# Reshaping a nanobody against a Bacteroides DUF4248 protein

A phenylalanine in a short loop between helices marks this site on the target, a DUF4248 domain-containing protein from Bacteroides. The binder was a 112-residue nanobody, numbered sequentially rather than by an antibody scheme. Every structure and effect on binding described here was computed, not measured.

Target: MITTTEEPAFLIRSYGKGELAALYLPHLHPRSALASFNDWIGRFPGLGTALQQAGLAANARRYTPAQVKLIVGALGEP

Starting nanobody: EVQLVESGGGLVQAGGSLRLSCVASGITLKDNITAWYRQPPGNERDWVATIYRELILYADSVKGRFTVSRDNAKNTLYLQMNSLEPEDTATYYCWDDSEDIWGQGTLVTVSS

Predicted starting complex, target first:
Amino acid sequence: MITTTEEPAFLIRSYGKGELAALYLPHLHPRSALASFNDWIGRFPGLGTALQQAGLAANARRYTPAQVKLIVGALGEP
Amino acid sequence: EVQLVESGGGLVQAGGSLRLSCVASGITLKDNITAWYRQPPGNERDWVATIYRELILYADSVKGRFTVSRDNAKNTLYLQMNSLEPEDTATYYCWDDSEDIWGQGTLVTVSS
């Protein structure tokens, strides 16, 4: 990927769950960011179900690009 | 006064269609998380569909048969229900996240 000199935009790609949580909640300790991020996802009506429909396993450690797109659609970009 | 009022429920035969409406007053639905839920007789309230900006989500049980939409000019949320099954029998509620409010519900009965 070729980046410009401008501030990098958020990219839709695969992310680790902790990695993505830290982008949304950069001021929290990593464990707290992940817990809060999981709570945000759980409270959004139907987002958990939509992620499961898109292939998210209960013990997954990463989101696929399709799952990230759903999260960004619900929560906005980090 | 903040209010959501559902309408459009009724008795319909299996395979039929209904369109539910939810008119909001005292709040503006645009850019809010809004959703339809249903409560089958004697059961807990279940999530049906969500609309938030471009994001539209459906429960597995209604996907492909139900369509949620919003008319921002009329401040109204809709649920188009096609290919209705007896298992869709429930009181349908709309919900908006701005003050965590619910409508009074509209009863849908699907006969076999």
């Amino acid at each position: 990927m070729i980046t410009t000199t401008e501030e990098p935009a958020f990219l839709i790609r695969s992310y680790g769950k902790g990695e993505l949580a830290a982008l949304y909640l950069p001021h929290l300790h990593p464990r707290s960011a992940l817990a809060s991020f999981n709570d945000w996802i759980g409270r959004f009506p139907g987002l958990g179900t939509a992620l499961q429909q898109a292939g998210l396993a209960a013990n997954a450690r990463r989101y696929t690009p399709a799952q990230v797109k759903l999260i960004v659609g619900a929560l906005g970009e980090p | 006064e903040v209010q959501l009022v559902e309408s459009g429920g009724g008795l319909v035969q299996a395979g039929g269609s209904l369109r539910l409406s939810c008119v909001a007053s005292g709040i503006t639905l645009k850019d809010n998380i809004t959703a339809w839920y249903r409560q089958p007789p004697g059961n807990e309230r279940d999530w049906v569909a969500t609309i938030y900006r471009e994001l539209i989500l459906y429960a597995d049980s209604v996907k492909g048969r139900f369509t949620v939409s919003r008319d921002n000019a009329k401040n109204t949320l809709y649920l188009q229900m096609n290919s209705l099954e007896p298992e869709d029998t429930a009181t349908y509620y709309c919900w908006d996240d701005s003050e965590d409010i619910w409508g009074q519900g509209t009863l849908v009965t699907v006969s076999s």

In the starting model, the nanobody's Ile33, Trp47, Thr50, Leu57 and Trp95 surrounded the target's Phe44–Pro45–Gly46 loop. Its Tyr52 and Leu55 bridged target Phe44 and the helix bearing Ala74, while its Tyr58, Asp60 and Lys63 hydrogen-bonded to target Gln53. Each step mutated the parent, the best nanobody so far.

## Step 1: p.Ile33Val/p.Thr50Leu/p.Leu57Ala

This variant scored far below the parent and had no reliable pose. Ile33 in CDR1 and Thr50 and Leu57 in CDR2 had all touched the target loop. Two side chains shrank and the third lost its hydroxyl, so no single cause stood out.

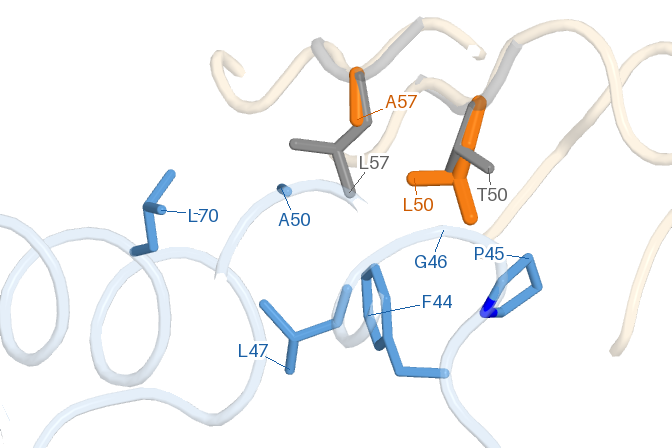
p.Leu57Ala and p.Thr50Leu on the parent's pose near target Phe44 and Pro45, with old side chains gray, new ones orange and target residues blue. These views use one predicted model apiece and draw its polar contacts as dashes; the text follows the consensus of the predictions, so the two can differ.

## Step 2: p.Ile33Trp/p.Leu55Asn/p.Leu57Trp

Predicted binding was much weaker, and the nanobody's placement became uncertain. All three original residues had rested against target Phe44. Two tryptophans may have crowded it, but their effect could not be separated from the asparagine's.

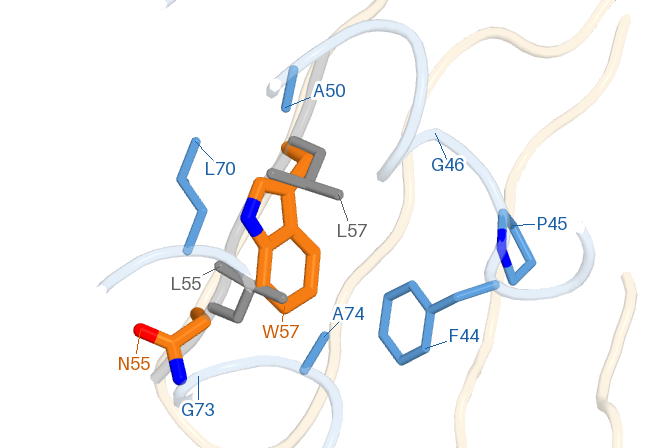
p.Leu57Trp and p.Leu55Asn on the parent's pose near target Phe44 and Ala74.

## Step 3: p.Thr50Arg

The modelled interface deteriorated sharply, leaving no dependable pose. Thr50 had packed against target Pro45 and hydrogen-bonded to its backbone. A long, charged arginine probably could not fit where that short side chain had.

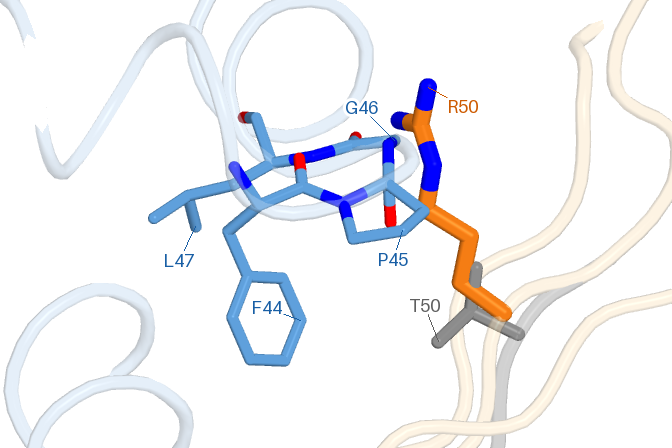
p.Thr50Arg on the parent's pose near target Pro45.

## Step 4: p.Tyr52Gly

Predicted affinity decreased steeply. The CDR2 tyrosine had lain against target Phe44 and Ala74, whereas glycine made no lasting contact. The position seemed to need a side chain that could reach the target, although glycine may also have loosened CDR2.

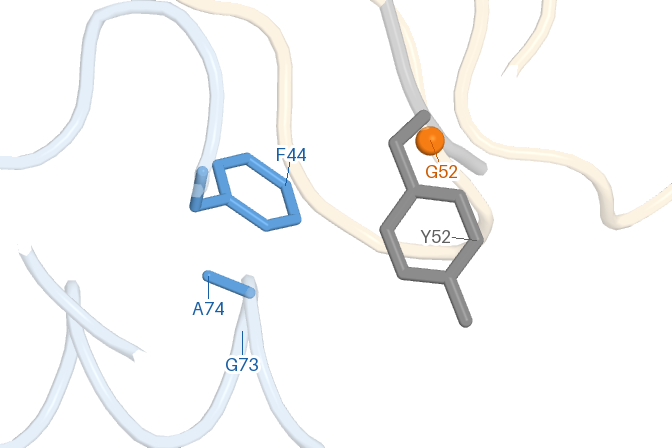
p.Tyr52Gly near target Phe44, Gly73 and Ala74.

## Step 5: p.Ala35Leu/p.Leu57Ile/p.Tyr58His

The variant was predicted to bind far more weakly and could not be placed with confidence. Ala35 in CDR1 had only grazed target Pro45, Leu57 had covered target Phe44, Gly46 and Ala50, and Tyr58 had bonded through its backbone. Extra bulk at 35 or altered branching at 57 could have disturbed the fit.

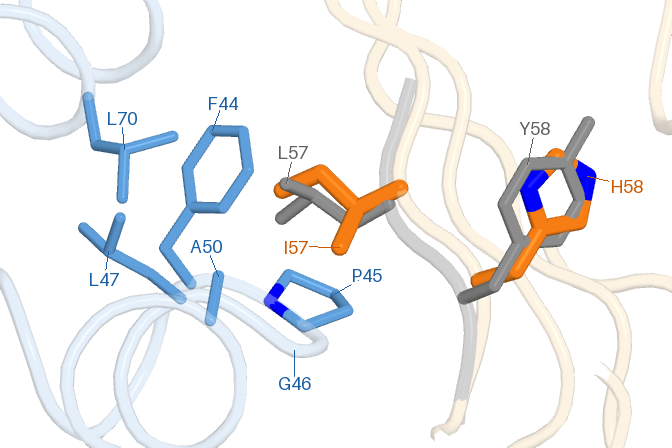
p.Leu57Ile and p.Tyr58His on the parent's pose near target Phe44, Gly46 and Ala50.

## Step 6: p.Thr50Gly

With glycine, the design scored far below the parent, and no convincing pose emerged. Removing the side chain had thus proved costly, as had enlarging it. Threonine likely offered both a snug fit against target Pro45 and a hydroxyl for its carbonyl.

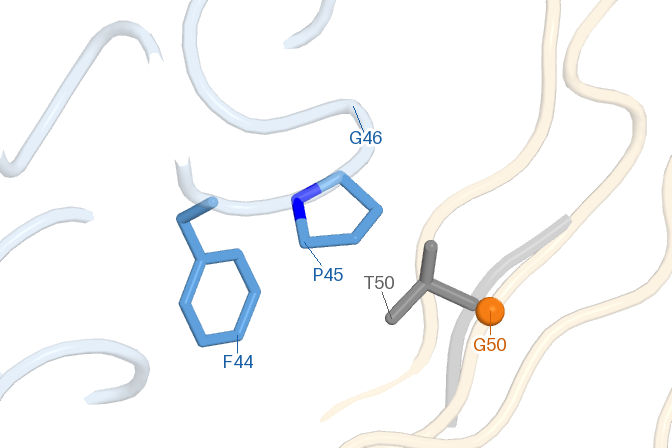
p.Thr50Gly on the parent's pose near target Pro45.

## Step 7: p.Tyr58Leu

Predicted binding was essentially unchanged, and the parent was retained. Leucine kept the hydrogen bond to target Gln53, which came from the nanobody's backbone and needed no ring. Added contacts, from Leu57 to target Leu47 and from the Asp60 backbone to target Gln53, brought no evident benefit.

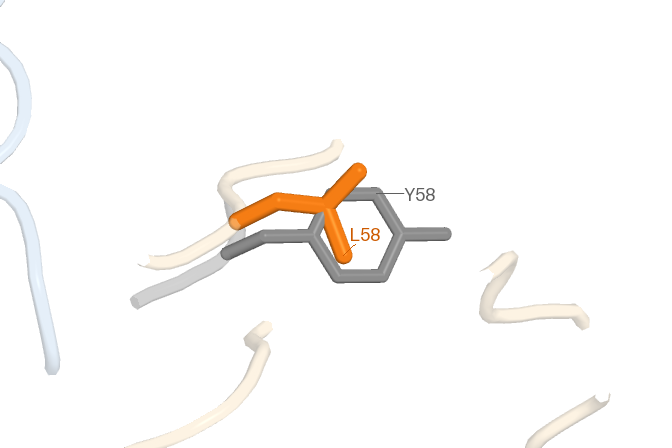
p.Tyr58Leu, with no target residue close enough to draw.

## Step 8: p.Thr50Arg/p.Leu55Pro/p.Ala59Ser

Predicted affinity decreased greatly, with no trustworthy pose. Arg50 had already done this alone. Little could therefore be learned about proline replacing Leu55 beside target Phe44, or serine replacing Ala59 at the fringe of target Gln53.

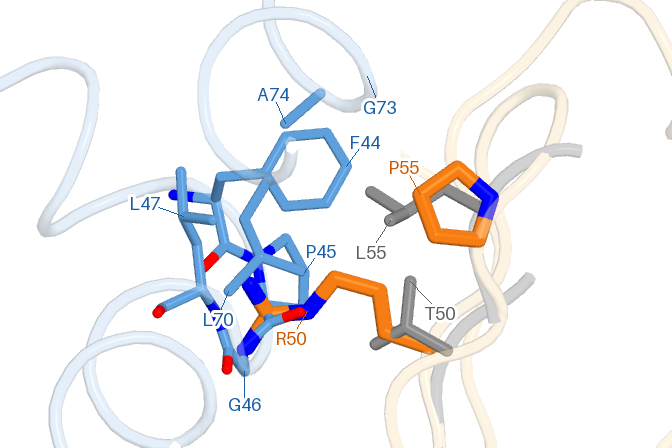
p.Thr50Arg and p.Leu55Pro on the parent's pose near target Phe44, Pro45 and Ala74.

## Step 9: p.Leu55Asn

The modelled interface improved, and this variant became the parent. Asparagine gave up leucine's contact with target Phe44, stayed against target Gly73 and Ala74, and hydrogen-bonded to the Ala74 backbone. Carbonyls near a helix end often lack partners, which may explain why an amide suited this spot.

Packing shifted elsewhere too. The nanobody's Ala35 and Tyr37 met target Pro45 and its Thr50 reached target Phe44, while Ile33, Trp47 and Leu57 lost hold of target Pro45, Thr49 and Ala50, respectively. In hindsight, the tryptophans were the likelier problem in step 2.

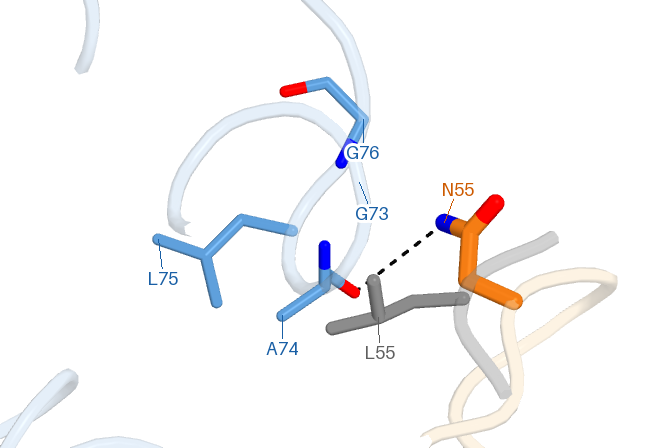
p.Leu55Asn near target Gly73 and Ala74, with the old binder laid onto the new pose.

## Step 10: p.Thr50Ile/p.Asn55Leu/p.Leu57Lys

This combination scored far below the new parent and lacked a settled pose. It removed the groups that had bonded to the target backbone at Pro45 and Ala74, and introduced a charge where Leu57 had covered target Phe44, Gly46 and Leu47. Leu55 had been workable earlier, so suspicion fell on the other mutations.

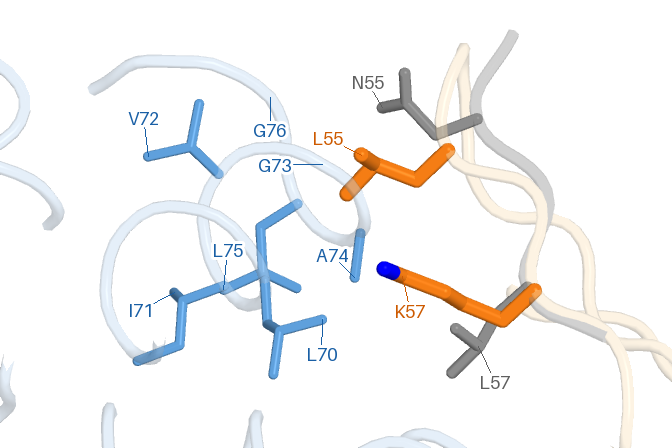
p.Leu57Lys and p.Asn55Leu on the parent's pose near target Leu70, Gly73 and Ala74.

## Step 11: p.Tyr52Lys/p.Asn55Leu/p.Ile56Thr

Predicted affinity increased, and all three mutations were carried forward. Tyr52 had been packing against target Trp40, Phe44 and Leu75. Lysine kept the Phe44 contact and hydrogen-bonded to the target's Ala74 backbone, while the restored Leu55 lay against both residues. Position 56 made no persistent contact before or after.

Lysine's hydrocarbon stem and amine tip plausibly let it take over asparagine's bond, with leucine supplying packing, but no variant isolated that contribution. Ile33, Trp47 and Leu57 regained their lost contacts, and Ala35, Tyr37 and Thr50 stopped packing on target Pro45, although Thr50 kept its hydrogen bond.

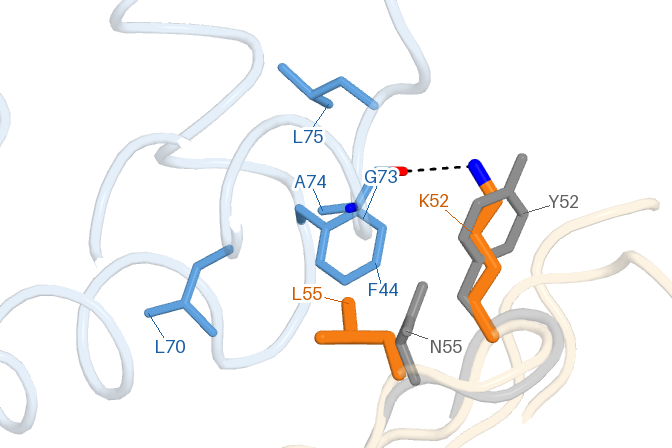
p.Asn55Leu and p.Tyr52Lys near target Phe44 and Ala74, with the old binder laid onto the new pose.

## Step 12: p.Ile33Asn/p.Thr50Ile/p.Trp95Asn

Predicted binding became far weaker, and the pose was unresolved. Ile33 and the CDR3 residue Trp95 had both given target Pro45 a nonpolar cover. Asparagines would be poor substitutes there, although the simultaneous loss of Thr50 might have been enough.

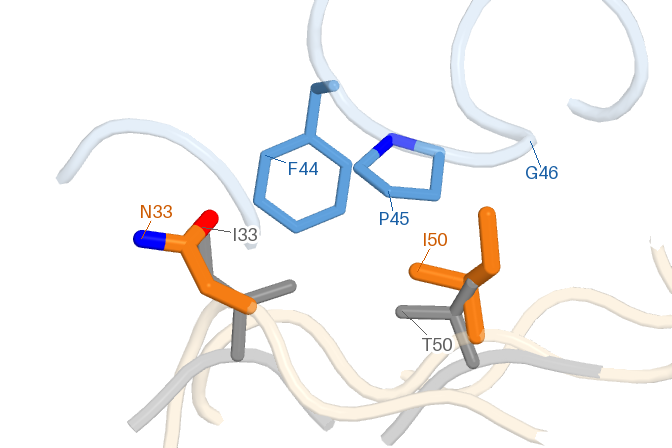
p.Thr50Ile and p.Ile33Asn on the parent's pose near target Phe44 and Pro45.

## Step 13: p.Ile33Leu/p.Thr50Val/p.Leu55Gln

The modelled interface deteriorated severely, and the nanobody adopted a different pose. Leu33 met target Trp40 instead of Phe44 and Pro45, while Val50 and Gln55 made no sustained contact. Valine has threonine's shape without its hydroxyl, so the result fitted a role for that group, though the accompanying mutations prevented a clean test.

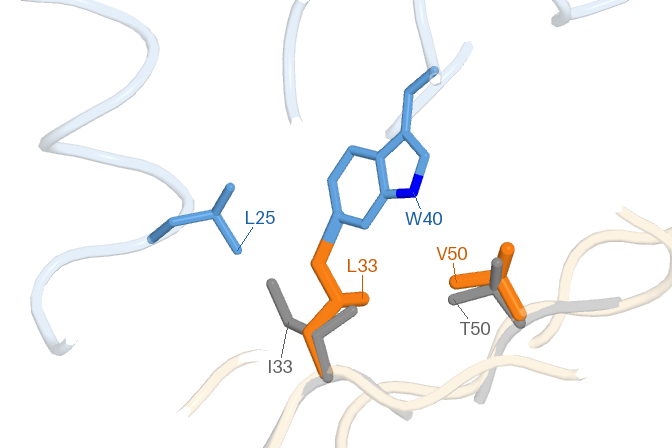
p.Ile33Leu and p.Thr50Val with target Leu25 and Trp40, the old binder laid onto the new pose.

## Step 14: p.Thr50Val/p.Leu55Ala/p.Leu57Phe

The design was predicted to bind much more weakly, with no well-defined pose. All three original side chains had touched target Phe44. The missing hydroxyl, reduced packing at 55 or a rigid ring at 57 could each have contributed.

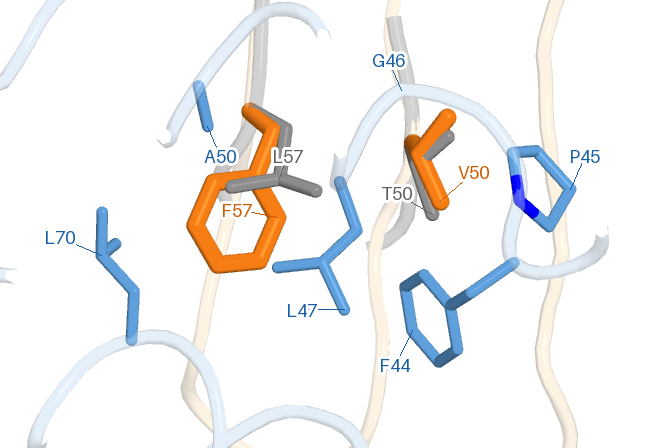
p.Leu57Phe and p.Thr50Val on the parent's pose near target Phe44, Pro45 and Ala50.

## Step 15: p.Ile33Val/p.Lys52His/p.Leu57Val

This variant scored below the parent. Val33 preserved isoleucine's contacts. His52 packed against target Phe44 and Ala74 but lacked lysine's hydrogen bond, and Val57 touched target Gly46 and Ala50 without reaching Phe44 or Leu47. Shorter reach at 52, 57 or both was a plausible cause.

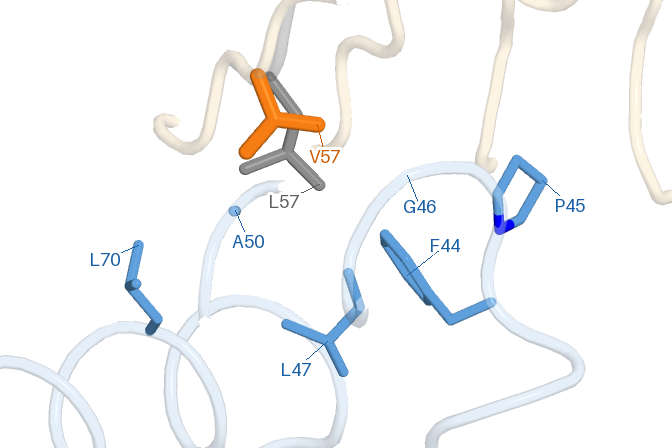
p.Leu57Val near target Phe44, Gly46, Leu47 and Ala50.

## Step 16: p.Thr50Leu/p.Leu55Gly/p.Tyr58Trp

Predicted affinity decreased drastically, and no credible pose remained. The mutations removed the hydroxyl facing target Pro45 and the side chain spanning target Phe44 and Ala74. These losses seemed likelier causes than tryptophan at 58, where the contact had been through the backbone.

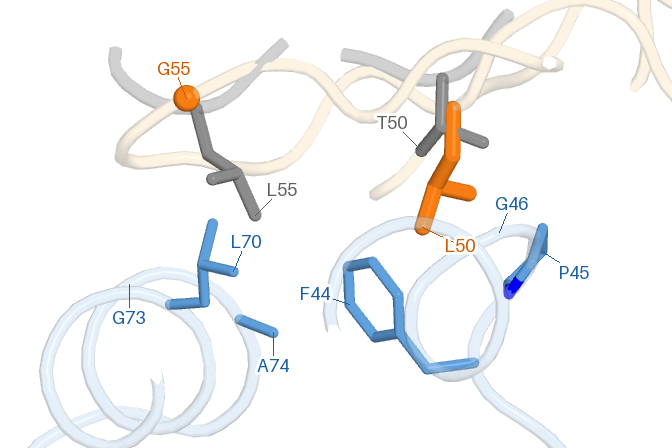
p.Thr50Leu and p.Leu55Gly on the parent's pose near target Phe44, Pro45 and Ala74.

## Step 17: p.Leu55Tyr

Predicted binding was weaker with tyrosine. It kept leucine's contacts, added target Gly73 and hydrogen-bonded to the target's Leu70 backbone. However, Leu57 left target Gly46, and Lys63 lost its bond to target Gln53 even as Asp60 engaged that residue further. The larger ring may have nudged the nanobody, offsetting the local gains.

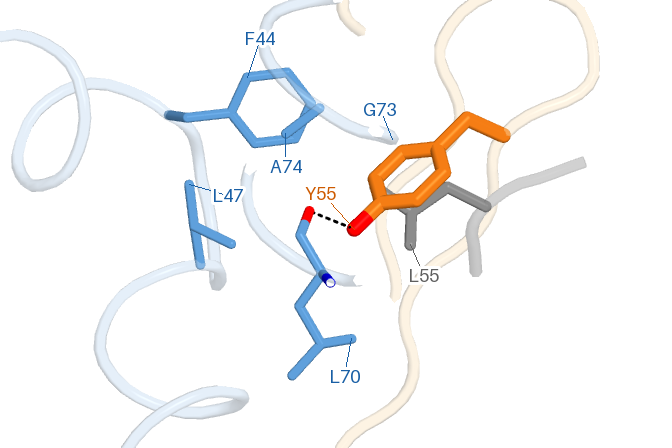
p.Leu55Tyr near target Phe44, Leu70, Gly73 and Ala74.

## Step 18: p.Ile33Phe/p.Leu55Asp/p.Tyr58Phe

The variant scored far below the parent, its pose uncertain. Phe33 added bulk beside the target loop, and Asp55 placed a negative charge near target Phe44 and the Ala74 carbonyl, to which it could not normally donate a hydrogen bond. Either looked more disruptive than losing the Tyr58 hydroxyl.

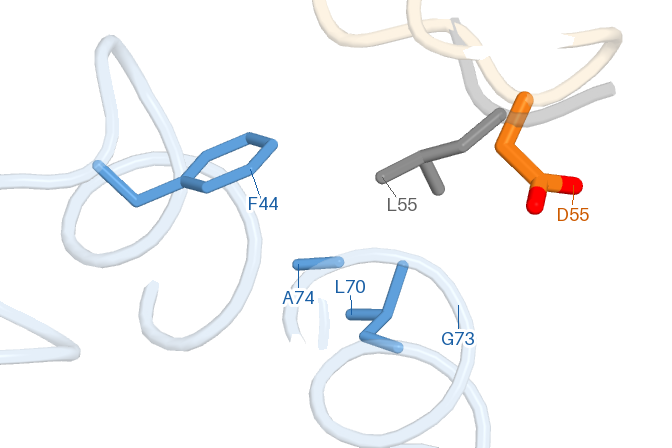
p.Leu55Asp on the parent's pose near target Phe44 and Ala74.

## Step 19: p.Tyr58Asp

The modelled interface deteriorated. Aspartate kept the backbone bond to target Gln53, so its contacts did not explain the decline. Since leucine had been tolerated in an earlier parent, charge or local conformation may have mattered.

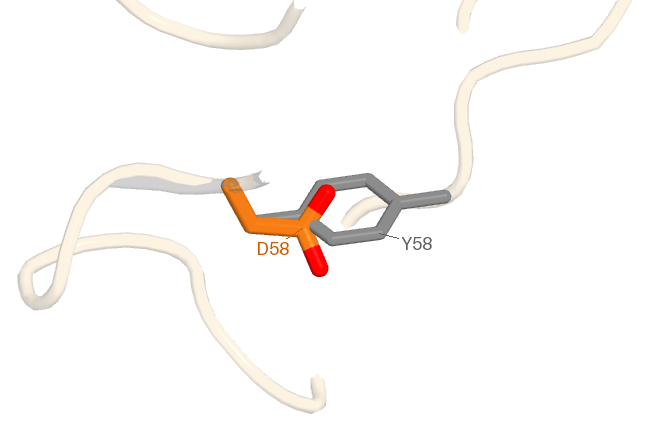
p.Tyr58Asp, with no target residue close enough to draw.

## The resulting design

The step 11 nanobody was best overall, with a confidently modelled interface and far stronger predicted binding than the start. Because position 55 had reverted, it differed only by p.Tyr52Lys/p.Ile56Thr.

Final nanobody: EVQLVESGGGLVQAGGSLRLSCVASGITLKDNITAWYRQPPGNERDWVATIKRELTLYADSVKGRFTVSRDNAKNTLYLQMNSLEPEDTATYYCWDDSEDIWGQGTLVTVSS

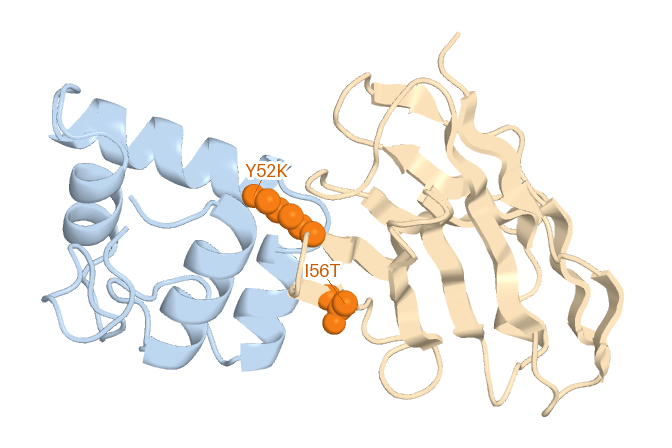
The final complex, with the target pale blue, the binder pale orange and side chains that differ from the start as orange spheres.

## What this target wants from a binder

The predictions favored nonpolar cover for the target's Phe44–Pro45–Gly46 loop, supplied by binder Ile33, Trp47, Leu57 and Trp95, although none was mutated alone. At binder position 50 they favored threonine, bonded to the target's Pro45 backbone. Every variant replacing it scored far below its parent.

Both improvements featured a hydrogen bond to the target's Ala74 backbone, from either Asn55 alongside Tyr52 or, in the best design, Lys52 alongside Leu55. Target Gln53 was held by binder Asp60, Lys63 and the backbone of position 58, where tyrosine and leucine performed alike.

The predictions argued against glycine at binder position 52, tyrosine at 55 and aspartate at 58, and less directly against large rings at 33 or 57. They favored keeping the close fit around the loop over simply adding contacts.